Designing a minibinder against a polymer-forming cytoskeletal protein

The target is a polymer-forming cytoskeletal protein from Candidatus Pelagibacteraceae.

Target sequence: MVNKTKSVLVSDVKIKGNITEKESIIIDGEIEGNINAEIVETFENSFVKGNIKSKETVIGGKLKGNIDSDSVHIKKTADVDGAIKQKTLSIEEGSLLTIKTEIKK

Starting binder sequence: NPAAPGEAVVVSQVVKFDDPRELNDRIRAGRREAKELAKNGRARLRFKIELPTLIADFELEASR

Co-folded model of the target and the binder:
């Protein structure tokens, strides 16, 4: 299968605004605003200030804001402060969480 | 409207390309442009990136 090239924002990128991605986006930089994609993955150097809406979200960095996704996975490197709406939520040991959760249908 | 003395210059730009591997370099180029615009003050560049699957609409701000 041919690998698809994903949109990647590397660690020295800092933007204030909104991103809409039809497929997958990887974030290792600083974003202030809203992110809408099918799959959102953040790496350990990321800092997202705002909201993520997706089908699948994997958090590996810092998030201050809210997640609305069908599937949310929180890696051990994550530091999440906000609300998570999800169908499924998995959390790796070691993550830092100040969260409220709500199961969605 | 003309900005008052000392206010930021606002410029809008749309950049379209096909290869997402160019994304970070395009953002860096926009930031360099914002810095050039801000030589005598502050600049705010409204920057819209369009890829086949991605639309990003954001600000790049710089000052001297």
């Amino acid at each position: 299968m041919v690998n698809k090239t994903k949109s990647v924002l590397v660690s020295d990128v800092k933007i204030k605004g909104n991103i809409t991605e039809k497929e997958s986006i990887i974030i290792d930089g600083e974003i202030e605003g809203n992110i809408n994609a099918e799959i959102v993955e953040t790496f350990e150097n990321s800092f997202v200030k705002g909201n993520i809406k997706s089908k699948e979200t994997v958090i590996g960095g810092k998030l201050k804001g809210n997640i609305d996704s069908d599937s949310v996975h929180i890696k051990k490197t994550a530091d999440v402060d906000g609300a998570i709406k999800q169908k499924t939520l998995s959390i790796e040991e070691g993550s830092l969480l100040t969260i409220k959760t709500e199961i969605k249908k | 409207n003309p900005a008052a003395p000392g206010e930021a210059v606002v410029v809008s730009q749309v950049v379209k390309f096909d290869d997402p591997r160019e994304l970070n370099d395009r953002i860096r180029a926009g930031r360099r442009e914002a810095k050039e615009l801000a030589k005598n003050g502050r600049a705010r560049l409204r920057f819209k990136i369009e890829l086949p699957t991605l639309i990003a609409d954001f600000e790049l701000e710089a000052s001297r």

All structures and binding outcomes here are computed predictions, not measurements.

What do p.Ala8Leu, p.Ala56Met and p.Glu59Asp do to the starting binder? The variant is far more likely to bind, by the model, and becomes the running best. In binder strand 3, Ala56 only grazes target Asn18 and Ile19, whereas the longer methionine rests against target Leu9 and Ile19, although binder Leu54 loses its contact with Ile19. Asp59 keeps a backbone hydrogen bond to target Lys16, and position 8 in strand 1 has no lasting contact. Added hydrophobic packing plausibly helps, but no mutation is tested alone.

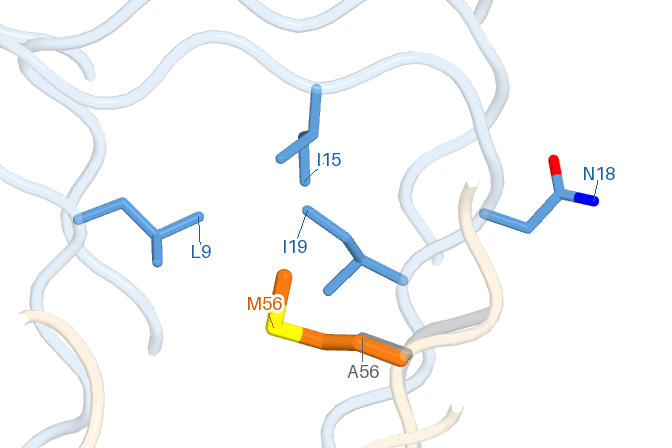
Binder p.Ala56Met is shown with the old side chain gray, the new one orange, and target Leu9, Ile15, Asn18 and Ile19 blue. Throughout, dashed lines are the polar contacts of just the one model drawn; the text follows the consensus of the predictions, so the two can differ.

How does the binder fare with p.Arg28Asn and p.Asp57Tyr? The model makes binding far less likely, so both are dropped. Arg28 in binder helix 1 forms a salt bridge with target Asp12, which neutral asparagine cannot replace, while Asp57 pairs its backbone with target Asn18. The variant has no reliable pose, so blaming the lost charge is an inference.

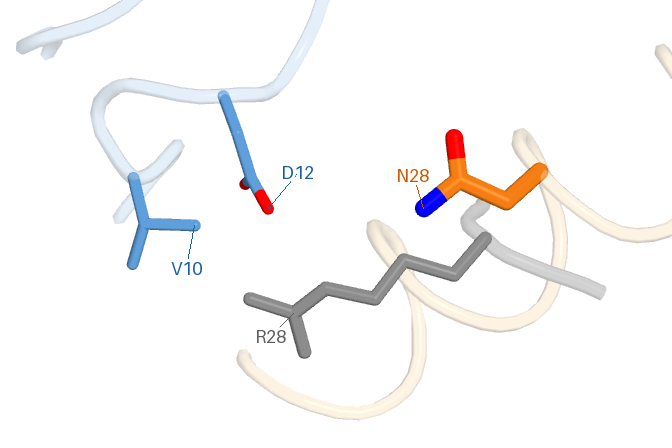
Binder p.Arg28Asn appears with target Val10 and Asp12.

What follows from p.Pro20Thr, p.Thr53Asn and p.Ile55Ser? Predicted binding becomes much less likely, and the running best stands. In a binder loop, Asn53 keeps the backbone bond to target Lys22, but its other hydrogen bond moves from target Glu21 to Glu23, and its packing from Glu23 to Lys22. Ser55 retains the backbone bond to target Thr20. Binder position 20 still touches target Thr5, though binder Arg21 no longer does. These shifts may contribute, as may serine's weaker preference for strands.

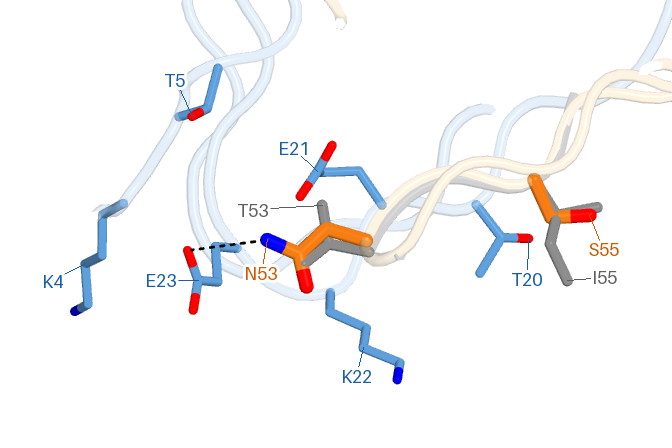
Binder p.Thr53Asn and p.Ile55Ser appear with target Thr20, Glu21, Lys22 and Glu23.

What is the effect of p.Arg31Phe, p.Leu54Asp and p.Leu60Met? This variant is far less likely to bind, by the model, and is set aside. Beforehand, the binder's helical Arg31 hydrogen-bonds to the backbone of target Lys14, Leu54 lies against target Glu21, and Leu60 brushes target Lys14 and Ile15. The new contacts are uncertain, but phenylalanine cannot make that bond, and aspartate could repel the glutamate.

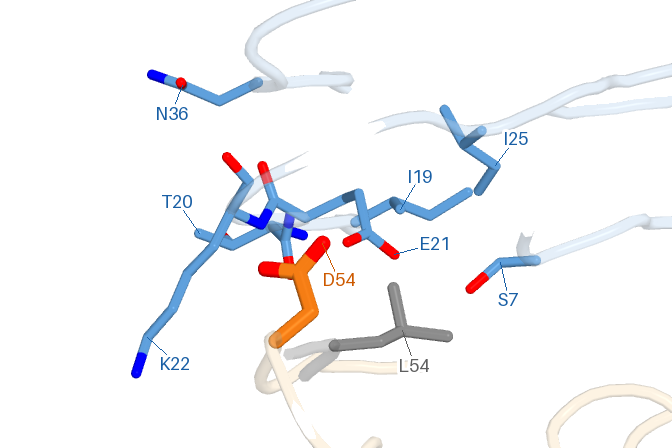
Binder p.Leu54Asp is overlaid on the earlier pose, near target Ile19, Glu21 and Ile25.

How do p.Thr53Tyr and p.Leu60Asp compare with the running best? Binding is computed to be much less likely, and neither is kept. No dependable pose emerges. A bulky ring may not fit where binder Thr53 meets target Glu21 through Glu23, and aspartate would bring charge near the hydrophobic target Ile15.

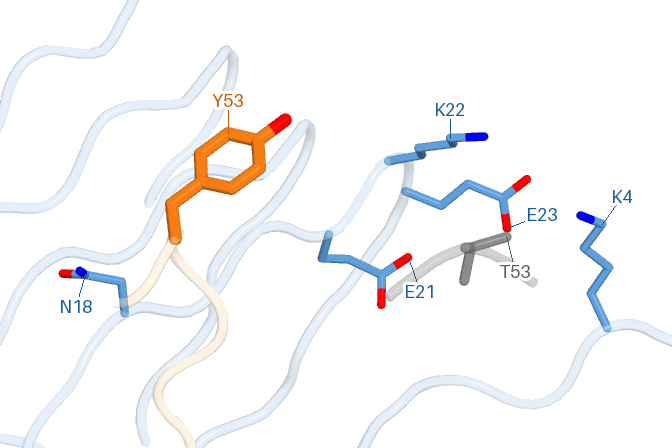
Binder p.Thr53Tyr is overlaid on the earlier pose, near target Glu21, Lys22 and Glu23.

What happens with p.Val14Glu, p.Arg31Gln and p.Phe47Met? By the model, the variant is more likely to bind, and all three carry forward. Binder Gln31 keeps arginine's hydrogen bond to the backbone of target Lys14 and also bonds to that of Asp12. An amide suits exposed backbone because it both donates and accepts hydrogen bonds. Binder positions 14 and 47, in strands 1 and 2, make no persistent target contact before or after, but could contribute through the fold.

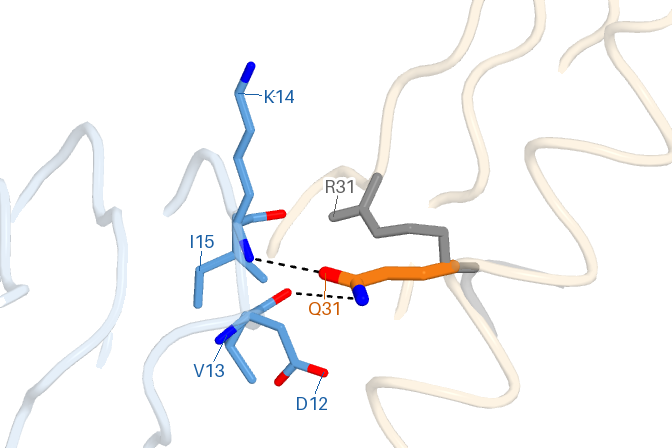
Binder p.Arg31Gln appears with target Asp12 through Ile15.

Where do p.Leu54Val and p.Glu61Lys leave the design? They leave it far less likely to bind in the prediction, and are discarded. Both lie in binder strand 3, where shorter valine may not reach target Glu21, and lysine could repel target Lys16, which Glu61 only skims. The pose is too uncertain to confirm either idea.

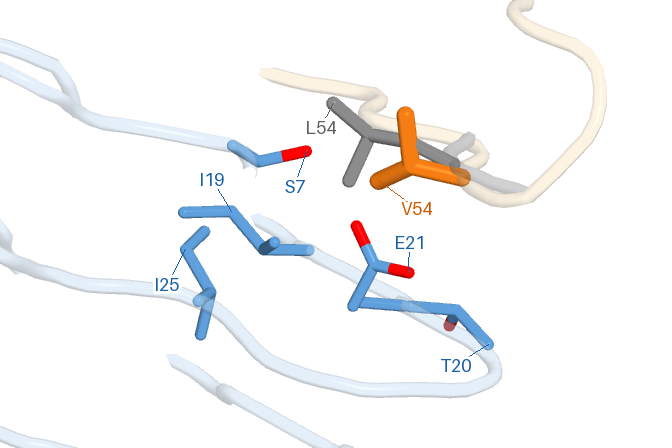
Binder p.Leu54Val appears with target Ile19, Glu21 and Ile25.

What comes of p.Asp57Met and p.Leu60Ile? Modelled binding is much less likely, so the running best is unchanged. There, binder Asp57 bonds to target Asn18 through its backbone, and Leu60 now rests against target Ile15. The variant cannot be placed reliably, and since both replacements could in principle keep these contacts, the contacts do not explain the drop.

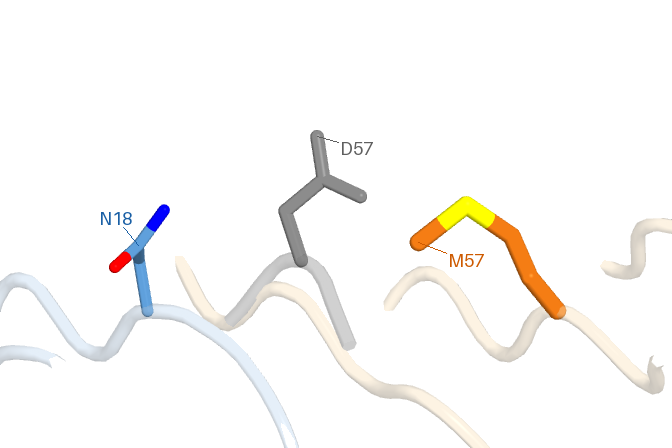
Binder p.Asp57Met is overlaid on the earlier pose, near target Asn18.

How does a variant with p.Thr53Lys, p.Ile55Asn and p.Leu60Ser do? It is far less likely to bind, by the model, and is not retained. Its placement is unresolved, but it removes the threonine that bonds to target Glu21 and the leucine that covers target Ile15. Asparagine also favors strands less than isoleucine does, which may loosen pairing with target Thr20.

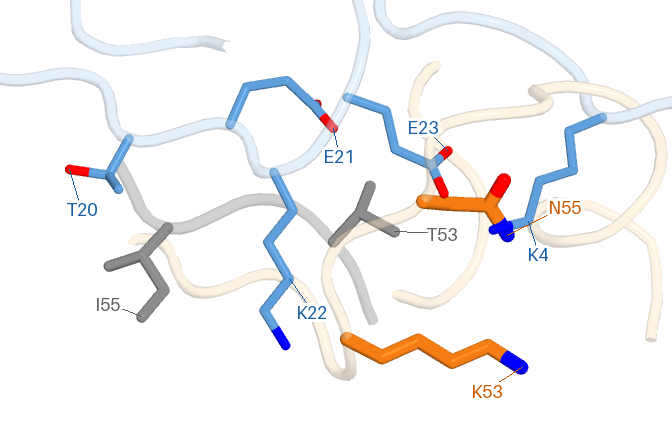
Binder p.Thr53Lys and p.Ile55Asn are overlaid on the earlier pose, near target Thr20 through Glu23.

What about p.Asn24Lys, p.Leu54Lys and p.Phe58Leu? The model rates binding far less likely, and the running best holds. Asn24 in the binder helix hydrogen-bonds to the backbone of target Val8 and Val10, a geometry lysine probably cannot copy. Binder Leu54 and Phe58 lean on target Glu21 and Ile15, respectively, and their replacements may fit less well, though no trustworthy pose shows this.

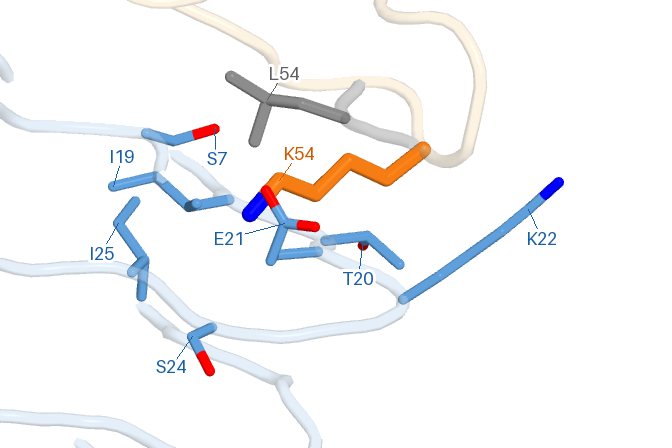
Binder p.Leu54Lys is overlaid on the earlier pose, near target Ile19, Glu21 and Lys22.

What results from p.Pro20Asn, p.Ile27Trp and p.Met56Phe? Binding is predicted to be much less likely, and none is adopted. In the running best, Pro20 touches target Thr5, Ile27 meets target Val13, and Met56 lies against target Leu9 and Ile19. The new arrangement is unclear, but two rigid aromatic side chains may crowd this hydrophobic patch.

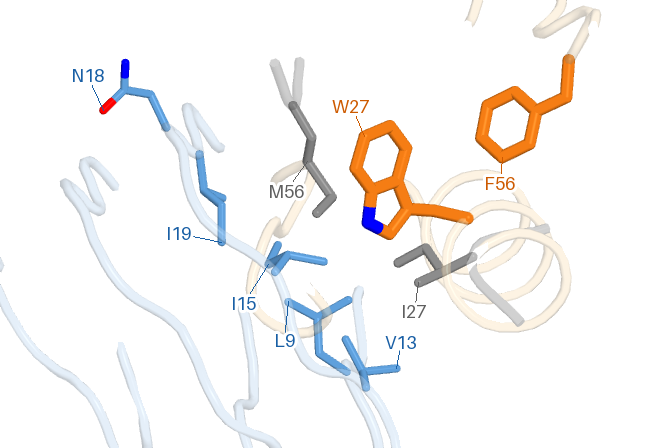
Binder p.Met56Phe and p.Ile27Trp are overlaid on the earlier pose, near target Leu9, Val13 and Ile19.

How does the design respond to p.Pro52Tyr, p.Leu54Thr and p.Asp59Trp? It becomes far less likely to bind, by the model, so these are left behind. Without a settled pose, the causes are guesses. Binder Pro52 hardly reaches target Lys22 but may shape its loop, threonine offers target Glu21 less packing surface than leucine, and tryptophan might disturb backbone pairing with target Lys16.

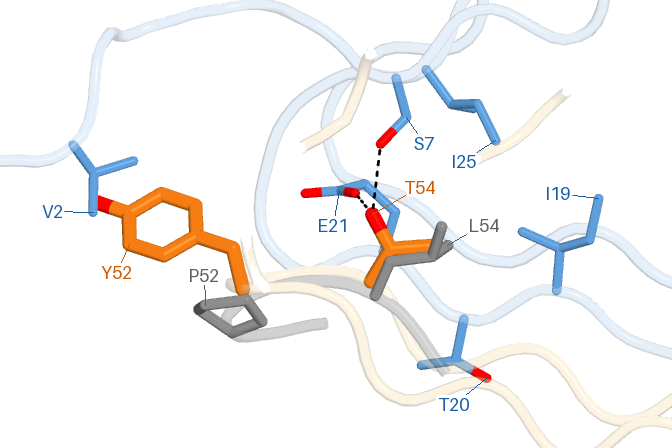
Binder p.Leu54Thr and p.Pro52Tyr appear with target Ile19, Glu21 and Ile25.

What do p.Asn24Arg, p.Ile55Gln and p.Asp57Gly bring? The computed likelihood of binding falls sharply, and the running best remains. The new contacts cannot be assigned. Arginine may be too long to reproduce asparagine's bonds to target Val8 and Val10, while glutamine and flexible glycine may weaken the strand that pairs with target Thr20 and Asn18.

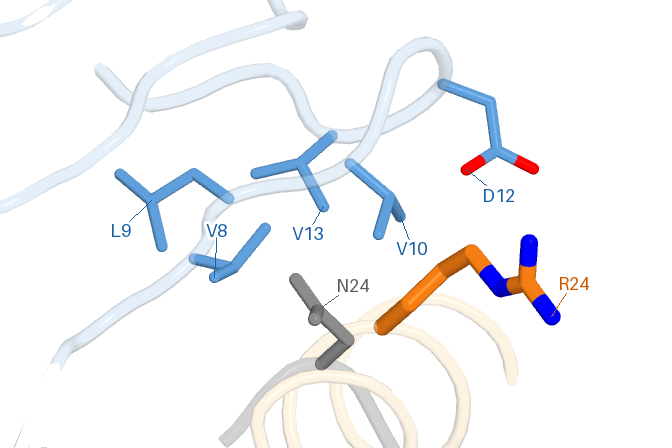
Binder p.Asn24Arg appears with target Val8, Leu9 and Val10.

How do p.Glu33Tyr and p.Asp59Gln turn out? The model finds this variant more likely to bind, and it becomes the running best. Binder Gln59 keeps the backbone bond to target Lys16 and now also lies against that residue, perhaps helped by its greater length. Binder position 33, in the helix, has no stable target contact either way, and Gln31 loses its bond to target Lys14. The new packing may outweigh that loss, but the two mutations are not separated.

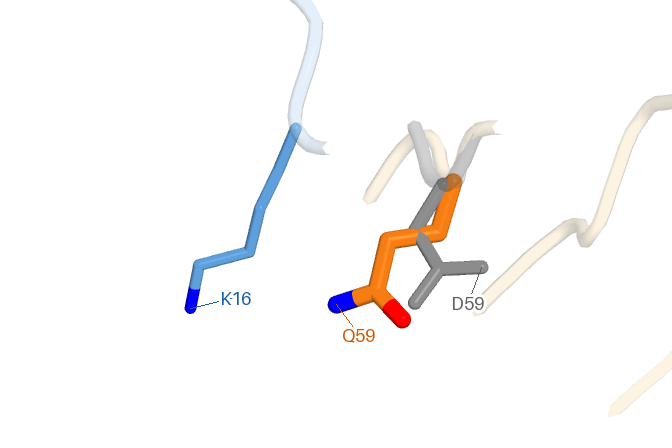
Binder p.Asp59Gln appears with target Lys16.

What changes with p.Asn24Asp, p.Pro52Phe and p.Phe58Arg? Binding is far less likely, by the model, and the variant is dropped. No clear pose is found. Aspartate lacks the amide hydrogens that binder Asn24 can offer the target backbone around Val8 and Val10, and arginine would put charge against target Ile15. Losing proline may also alter the loop beside target Lys22.

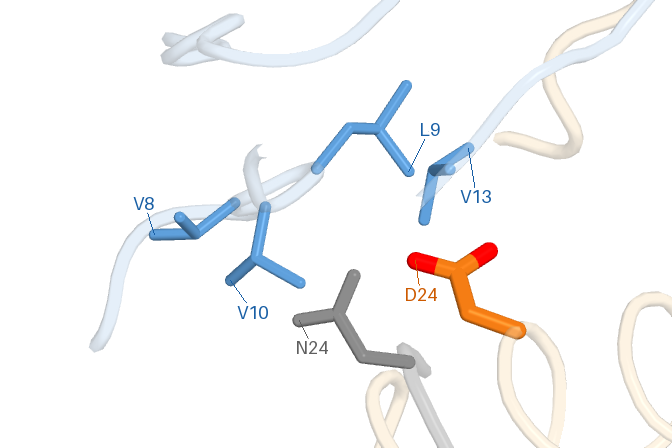
Binder p.Asn24Asp is overlaid on the earlier pose, near target Val8, Leu9 and Val10.

What is the outcome of p.Asn24Leu, p.Pro52Gln and p.Leu54Lys? The variant is predicted to be much less likely to bind and is not kept. Leucine is close to asparagine in size, but its side chain cannot hydrogen-bond to target Val8 or Val10. The other mutations may disturb the fit at target Glu21 and Lys22, although the pose is unreliable.

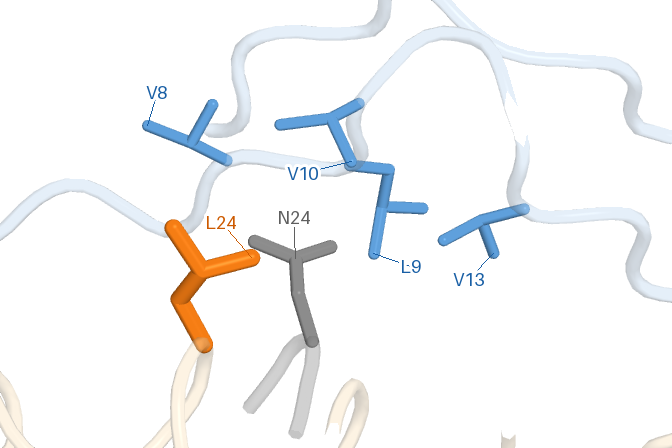
Binder p.Asn24Leu appears with target Val8, Val10 and Val13.

How do p.Leu54Gln and p.Met56Lys fare? By the model, they make binding far less likely, and the running best stays. The contacts are undetermined, but lysine would bring charge to target Leu9 and Ile19, where burying it is probably costly. Polar glutamine may also pack less well than leucine against target Glu21.

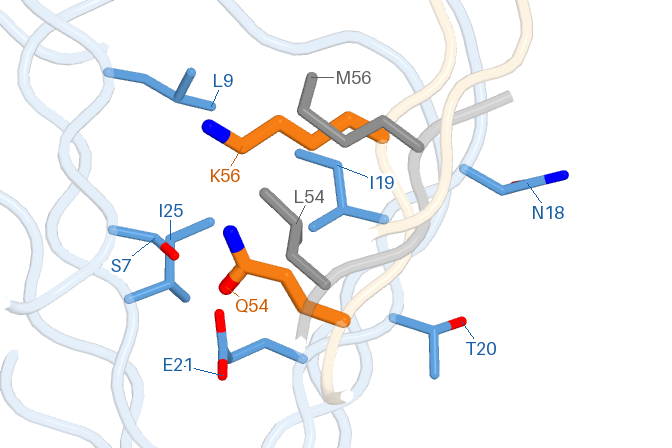
Binder p.Leu54Gln and p.Met56Lys are overlaid on the earlier pose, near target Leu9, Ile19 and Glu21.

The overall best design carries p.Ala8Leu, p.Val14Glu, p.Arg31Gln, p.Glu33Tyr, p.Phe47Met, p.Ala56Met and p.Glu59Gln, the last by way of aspartate. By the model, it is far more likely to bind than the starting binder, and its interface is predicted with confidence.

Final binder sequence: NPAAPGELVVVSQEVKFDDPRELNDRIRAGQRYAKELAKNGRARLRMKIELPTLIMDFQLEASR

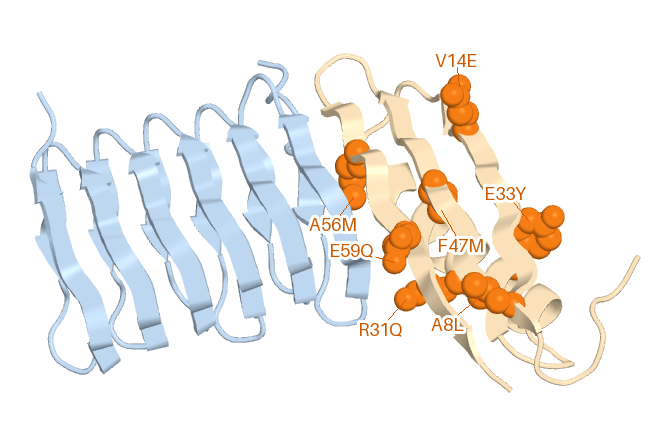
The whole final complex shows the target in pale blue, the binder in pale orange, and side chains that differ from the start as orange spheres.

The predictions favor a binder whose positions 53, 55, 57 and 59 pair backbone to backbone with target Lys22, Thr20, Asn18 and Lys16. Along that stretch, they favor a small hydrogen-bonding Thr53 and a nonpolar Leu54 at target Glu21, a flexible hydrophobic Met56 at target Leu9 and Ile19, an aromatic Phe58 at target Ile15, and Gln59 along target Lys16. In the binder helix, they favor the Asn24 amide for the backbone of target Val8 and Val10, a positive Arg28 for target Asp12, and nonpolar Pro20, Leu23 and Ile27 for target Thr5, Leu9 and Val13.

The predictions disfavor variants that put charge or extra aromatic bulk against the hydrophobic patch, introduce poor strand formers, or replace binder Asn24, Thr53, Leu54 or Leu60, even with similar residues. Because the mutations always come in groups, each single-position preference remains an inference.